User: Which surface of the target, a recombinase from Persicobacter, does this 65-residue minibinder cover?

Target: MDEYEQWEAEVKKLQEENEGVLKGFQDYLERSGLSEKTIRVHVGNIEFFGNDYLTREDPTSLADGWSMIDEFLGYYFVRKCMWSSPATTRQYITSFKKFYAYYYEVGGISKETLEKVKFELKEGKEDWIDAHGELDELLGWDW

Starting binder: PSEALKIVLELMPRFQQISDDVDDAVKKLESISPENAKRLSEEFDAFWLKVAHILKKLEAEELAR

Folding the sequences together gives this model.
């Protein structure tokens, strides 16, 4: 009956599934020898992307959501997230690289998908970082 | 941190929550009136960009002091 209630249920189910994926990612990072602080940054970045961004419209898995990274870092993050900056964008790029390498290793995505993710992150980086300054200039002109 | 920076850092998550709440309202409204949902989303996004810009500039100025 209620499309909103159905959507909420799908979001909750996906977020529950993501909890397991994120735990595995955390364990992977711990085995890699990263500091506890660095691990929290990367897990938190993927958690926000998977649980908050990928559930805003049609709930999308982390496995399928790789194709939405460009829209996330190049548009949504810059415009809608108060903490966004060139520095946090670079942190997200590193988090995406680590997460999808992990997810490939455990069979969550194909090798083909991993290579597409790597390409997207390499080709999009400059534009995603530049978007912060471009937005500042646009809004400054309208004052 | 300066007092101005503390105020800005307190405000930023509160404004983020307002944006999230408006997005939820737009989602609910889409099935009732798609035209009004679109209008609300566009008007709020324009307002939001200005507020976020101001807060980010104030944060940057205080960090540079």
């Amino acid at each position: 009956m209620d499309e909103y209630e159905q959507w909420e249920a799908e979001v909750k189910k996906l977020q529950e599934e993501n909890e397991g994926v994120l735990k595995g990612f955390q364990d992977y990072l711990e085995r890699s020898g990263l500091s506890e602080k660095t691990i929290r940054v990367h897990v938190g970045n993927i958690e926000f992307f998977g649980n908050d961004y990928l559930t805003r419209e049609d709930p999308t898995s982390l496995a399928d959501g790789w194709s939405m990274i460009d829209e996330f870092l190049g548009y949504y993050f810059v415009r809608k997230c108060m903490w966004s900056s060139p520095a946090t964008t670079r942190q997200y790029i590193t988090s995406f690289k680590k997460f999808y390498a992990y997810y490939y290793e455990v069979g969550g995505i194909s090798k083909e998908t991993l290579e597409k993710v790597k390409f997207e992150l390499k080709e999009g980086k400059e534009d995603w970082i530049d978007a912060h300054g471009e937005l500042d200039e646009l809004l400054g002109w309208d004052w | 941190p300066s007092e101005a920076l503390k105020i800005v850092l307190e405000l930023m998550p509160r404004f983020q929550q307002i944006s999230d709440d408006v997005d939820d309202a737009v989602k609910k409204l889409e099935s009732i009136s798609p035209e009004n949902a679109k209008r609300l989303s566009e008007e709020f996004d324009a307002f939001w960009l200005k507020v976020a810009h101001i807060l980010k500039k104030l944060e940057a100025e205080e960090l540079a002091r």

Model: Its two helices cover the target's R79 to S84 stretch, where a helix runs into a loop. Helix 1 also reaches target Y4, W7 and R56, while helix 2 reaches target D136, L139 and W143. The structures and binding effects, however plausible, are all computed rather than measured.

User: Binder K28 rests against target Y4. Would the swap K28->E tighten or loosen the grip?

Model: Loosen it, the predictions say. The mutant has no reliable placement, so contacts can't show why the charge reversal hurts.

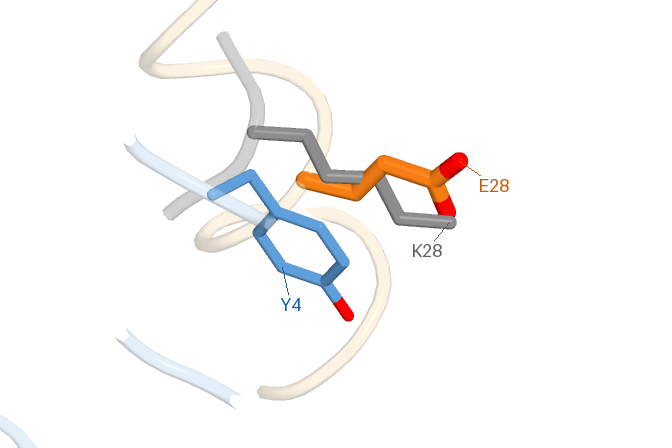
K28->E beside target Y4, with the old side chain gray, the new one orange and target residues blue. In every panel, a dashed line is a polar contact in that particular model; the discussion ignores those that don't recur across predictions.

User: Evaluate Q16->I + D24->I + K56->H. Binder Q16 hydrogen-bonds to the backbone of target K80 and M82, D24 grazes target Y4, and K56 bonds to target S84.

Model: It probably underperforms the start by a wide margin, with no dependable bound structure. Isoleucine cannot make glutamine's side-chain hydrogen bonds, but no single swap can be blamed.

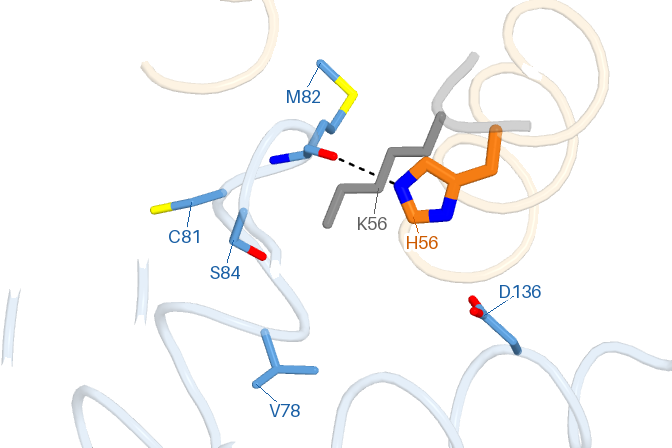
K56->H with target V78, C81, M82, S84 and D136.

User: Binder F15 only brushes target M82. Would dropping F15->A from the panel mean missing a better binder?

Model: Yes, predicted binding improves, making this the running best. Alanine still brushes that methionine, and binder W48 gains a hydrogen bond to the target's K80 backbone. Less bulk may let the helices settle around the loop.

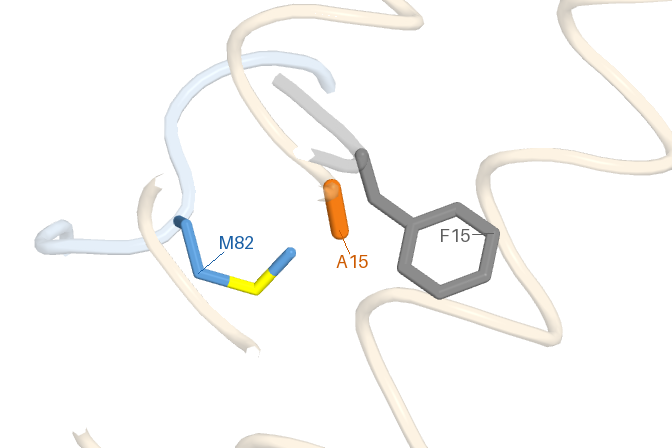
F15->A beside target M82.

User: What would D23->Q + L55->M + K56->D do to the grip? Binder D23 forms salt bridges with target R56 and K80, binder L55 and K56 touch target M82, and K56 also bonds to target S84.

Model: Loosen it greatly, by prediction, leaving no trustworthy pose. Removing one charge and reversing another may disrupt both polar patches.

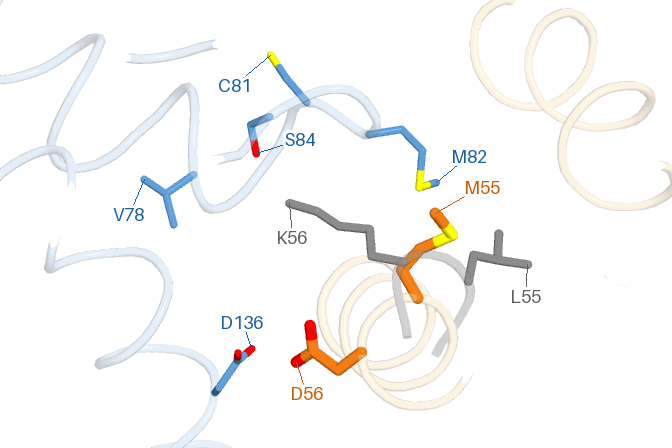
K56->D and L55->M, laid onto the earlier design's pose, with target V78, C81, M82, S84 and D136.

User: How does K28->I, at the lysine against target Y4, compare with the running best?

Model: It probably falls far short, and no clear pose emerges. Since glutamate also loses here, lysine's long, positively charged side chain may be what suits the tyrosine ring.

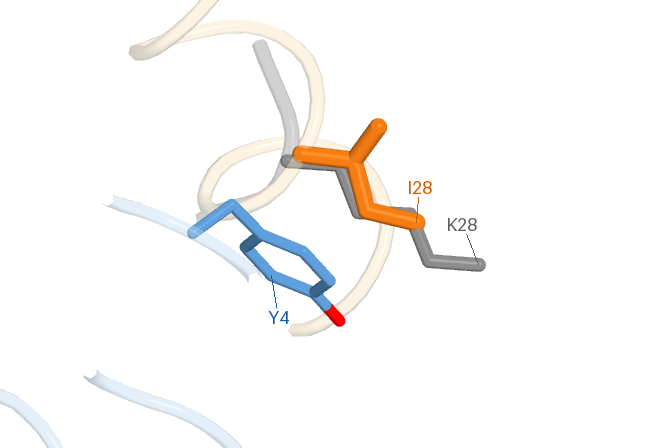
K28->I beside target Y4.

User: Binder A52 touches target M82. If I skip A52->K, do I miss an improvement?

Model: Yes, it is expected to bind better and becomes the running best. Lysine lies along target C81 and M82, hydrogen-bonding to target S84 and the V78 backbone. Binder K56 trades its bond to the target's S84 side chain for one to the M82 backbone. The added reach likely finds polar partners that alanine cannot.

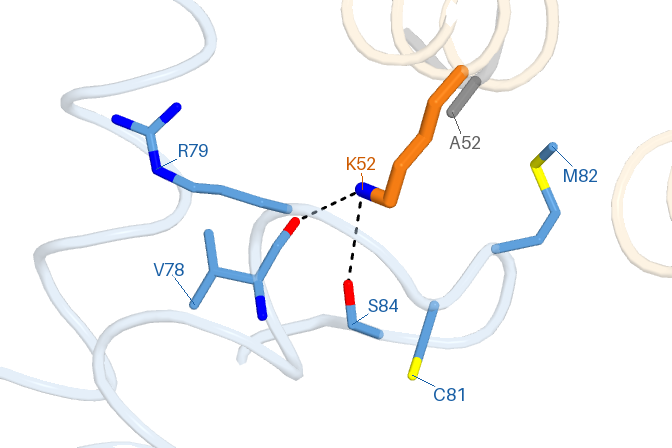
A52->K with target V78, R79, C81, M82 and S84.

User: Would D24->K + D45->A + L55->F strengthen or weaken the hold? Binder D24 now hydrogen-bonds to target Y4, D45 pairs with target K80, and L55 meets target M82.

Model: Weaken it, as modelled. Phenylalanine keeps the methionine contact, but binder positions 24 and 45 disengage. Binder D23 also loses target R56, and W48 its bond to target R79. The lost polar links may explain the decline, though the swaps aren't separated.

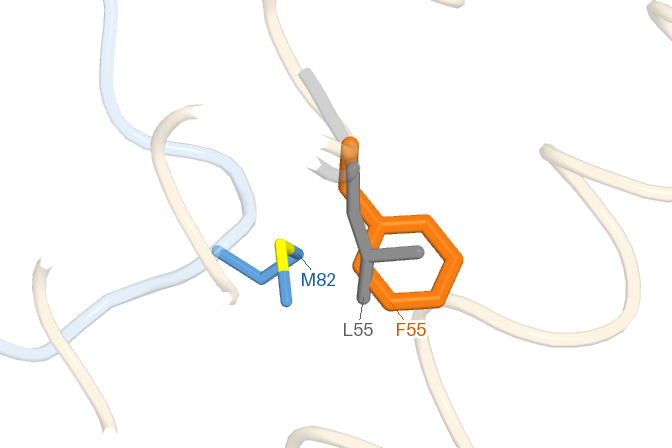
L55->F beside target M82.

User: Assess D23->N + K27->R + L55->Y. Binder D23 bridges target R56 and K80, K27 lies against target Y4 and W7, and L55 touches target M82.

Model: It probably trails the running best badly, with no credible docking. Neutral asparagine cannot keep the salt bridges, but either larger residue could also contribute.

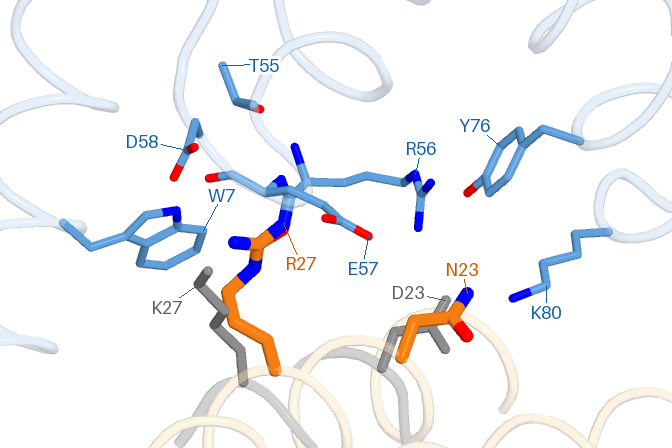
K27->R and D23->N with target W7, R56, E57, Y76 and K80.

User: Binder K56 touches target M82 and bonds to the target backbone there and at S84. Would omitting K56->R cost me a better binder?

Model: No, predicted binding declines for this mutant. Arginine makes the same contacts, so they don't explain the loss.

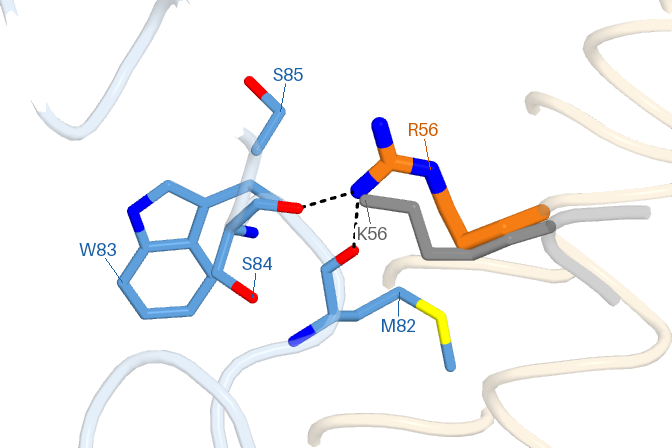
K56->R with target M82, W83, S84 and S85.

User: Binder K50 has no lasting target contact. Does K50->P tighten or loosen the grip?

Model: It is predicted to loosen it sharply. Proline makes no lasting contact either, and binder W48 loses its bond to target K80. Lacking a backbone NH, proline likely distorts helix 2.

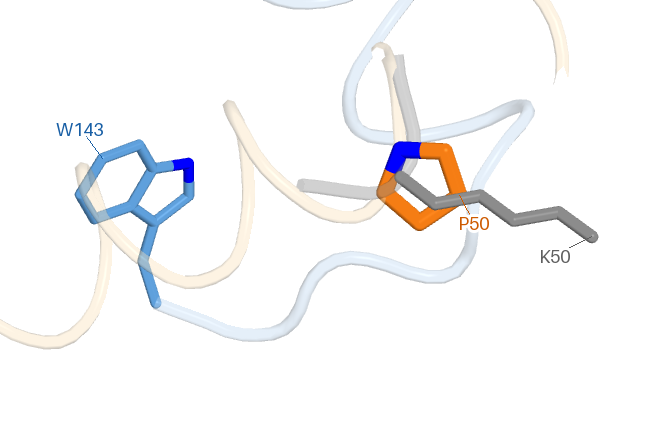
K50->P with target W143.

User: Evaluate W48->F. Binder W48 lies against target K80 and M82 and bonds to the target's R79 and K80 backbone.

Model: It probably matches the running best, which stays unchanged. Phenylalanine keeps the packing without the hydrogen bonds, while neighboring contacts shift, with binder D45 now also leaning on target K80. Aromatic packing may be this position's main job.

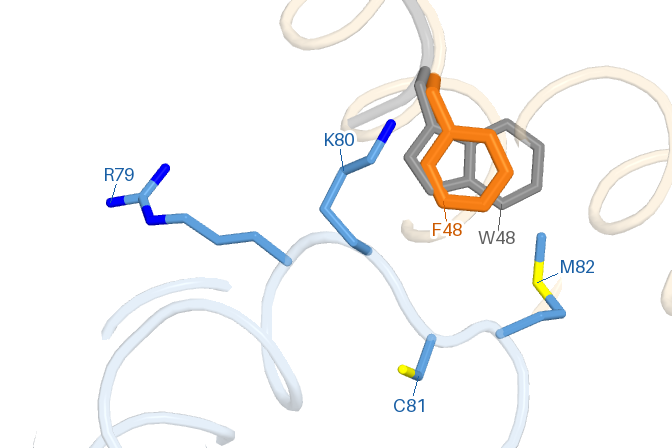
W48->F with target R79, K80, C81 and M82.

User: Binder A15 just grazes target M82. I'm tempted to drop A15->I; would I miss a gain?

Model: No, computed binding falls steeply. Isoleucine sits against the methionine, but binder Q16 loses its packing there, W48 its bond to target K80, and K52 its contact with target C81. As with phenylalanine, bulk here seems to hinder the neighbors.

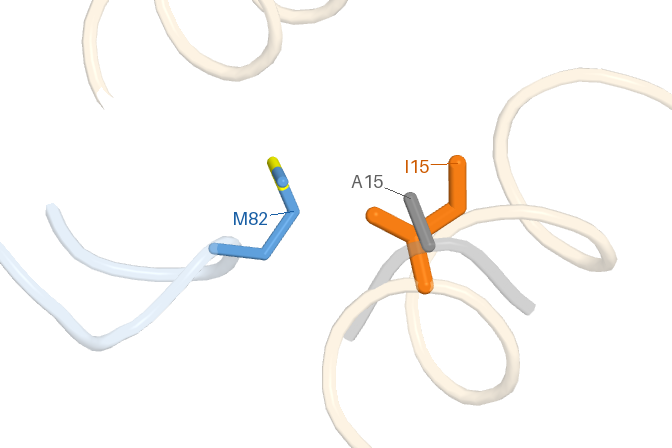
A15->I beside target M82.

User: Binder K27 spans target Y4 and W7. Is the grip tighter or looser with K27->L?

Model: Much looser, in the prediction. Leucine keeps only the tryptophan contact, and may be too short to span both rings. Binder E30 no longer sits near the like-charged target E57, but any relief appears insufficient.

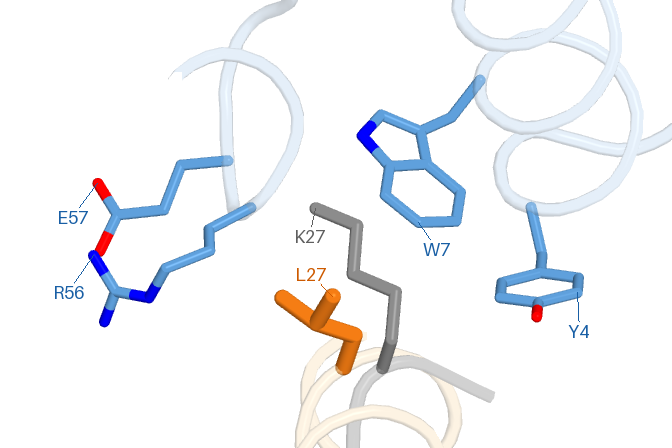
K27->L with target Y4, W7, R56 and E57.

User: How does K56->W fare, replacing the lysine bonded to the target's M82 and S84 backbone?

Model: It probably underperforms the running best severely. No convincing pose emerges; a rigid indole may fit this loop poorly.

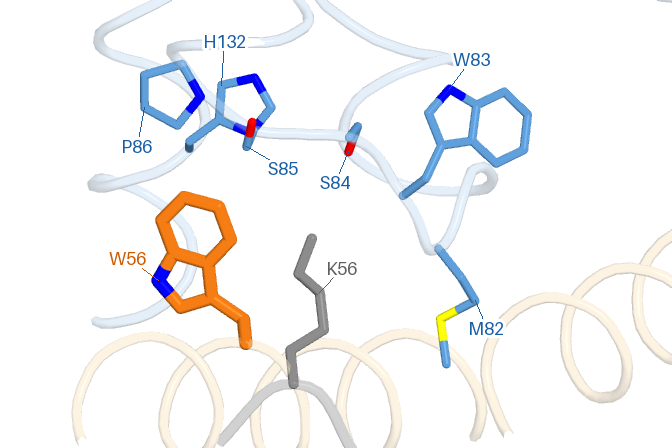
K56->W with target M82, W83, S84, S85, P86 and H132.

User: Would leaving out M12->Q + W48->F + K56->R mean missing a better binder? All three old residues touch target M82, and the latter two bond to nearby target backbone.

Model: Yes, it is predicted to bind better and becomes the running best. All three still touch the methionine. Arginine keeps the backbone bonds, phenylalanine gives them up, and binder D45 adds packing against target K80. Alone, W48->F is neutral and K56->R harmful, so M12->Q or the combination may be responsible; the contacts don't settle it.

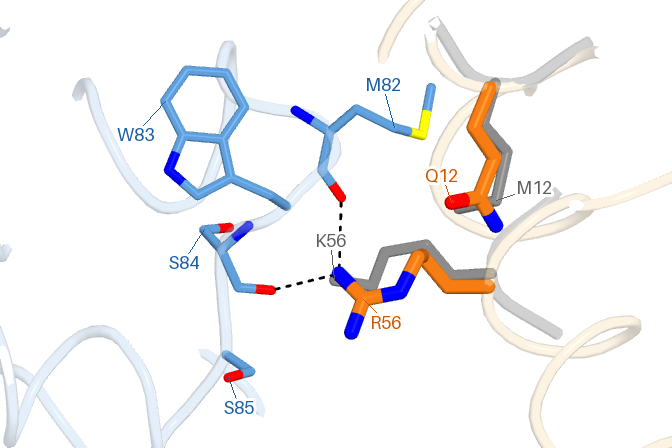
K56->R and M12->Q with target M82, W83, S84 and S85.

User: Binder H53 hydrogen-bonds to target D136 and nestles against target L139 and W141. Would H53->V tighten or loosen the grip?

Model: Loosen it, as computed, so histidine stays. Valine touches target L135 and L139, while binder R56 leaves target M82 and S84 for a salt bridge with target D136. Binder K52 gains a backbone bond to target C81, but the new links apparently don't repay the losses.

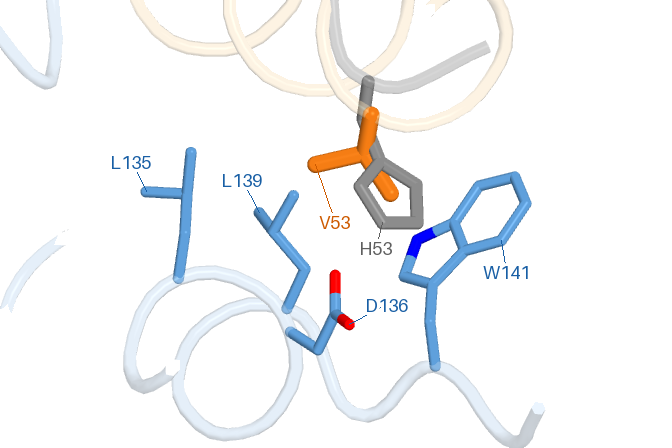
H53->V with target L135, D136, L139 and W141.

User: Which design is best overall?

Model: The one carrying M12->Q + F15->A + W48->F + A52->K + K56->R, predicted to bind far better than the start, with a confidently modelled interface.

Final binder: PSEALKIVLELQPRAQQISDDVDDAVKKLESISPENAKRLSEEFDAFFLKVKHILRKLEAEELAR

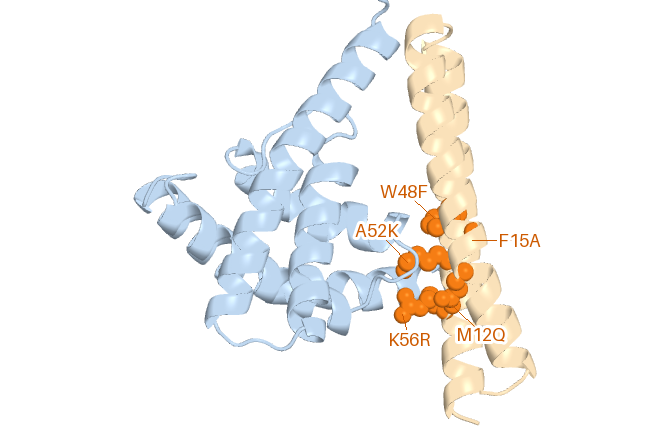
The final complex, with the target pale blue, the binder pale orange and side chains that differ from the start as orange spheres.

User: What does this target want from a binder?

Model: The predictions favor surrounding target M82 while hydrogen-bonding to the nearby backbone. On the binder, that means an aromatic at 48, lysine at 52 and a small residue at 15, alongside the retained Q16 and L55. Position 56 suits a long, positive side chain, with arginine favored only together with Q12 and F48.

Around that center, the favored design keeps acidic D23 and D45 facing target K80, though neither is changed alone. Binder lysines 27 and 28 cover the target's Y4 and W7 patch, and binder H53 meets target D136. The predictions discourage shorter hydrophobic replacements at those three positions, an acid at 28, bulk at 15, tryptophan at 56 and proline within helix 2.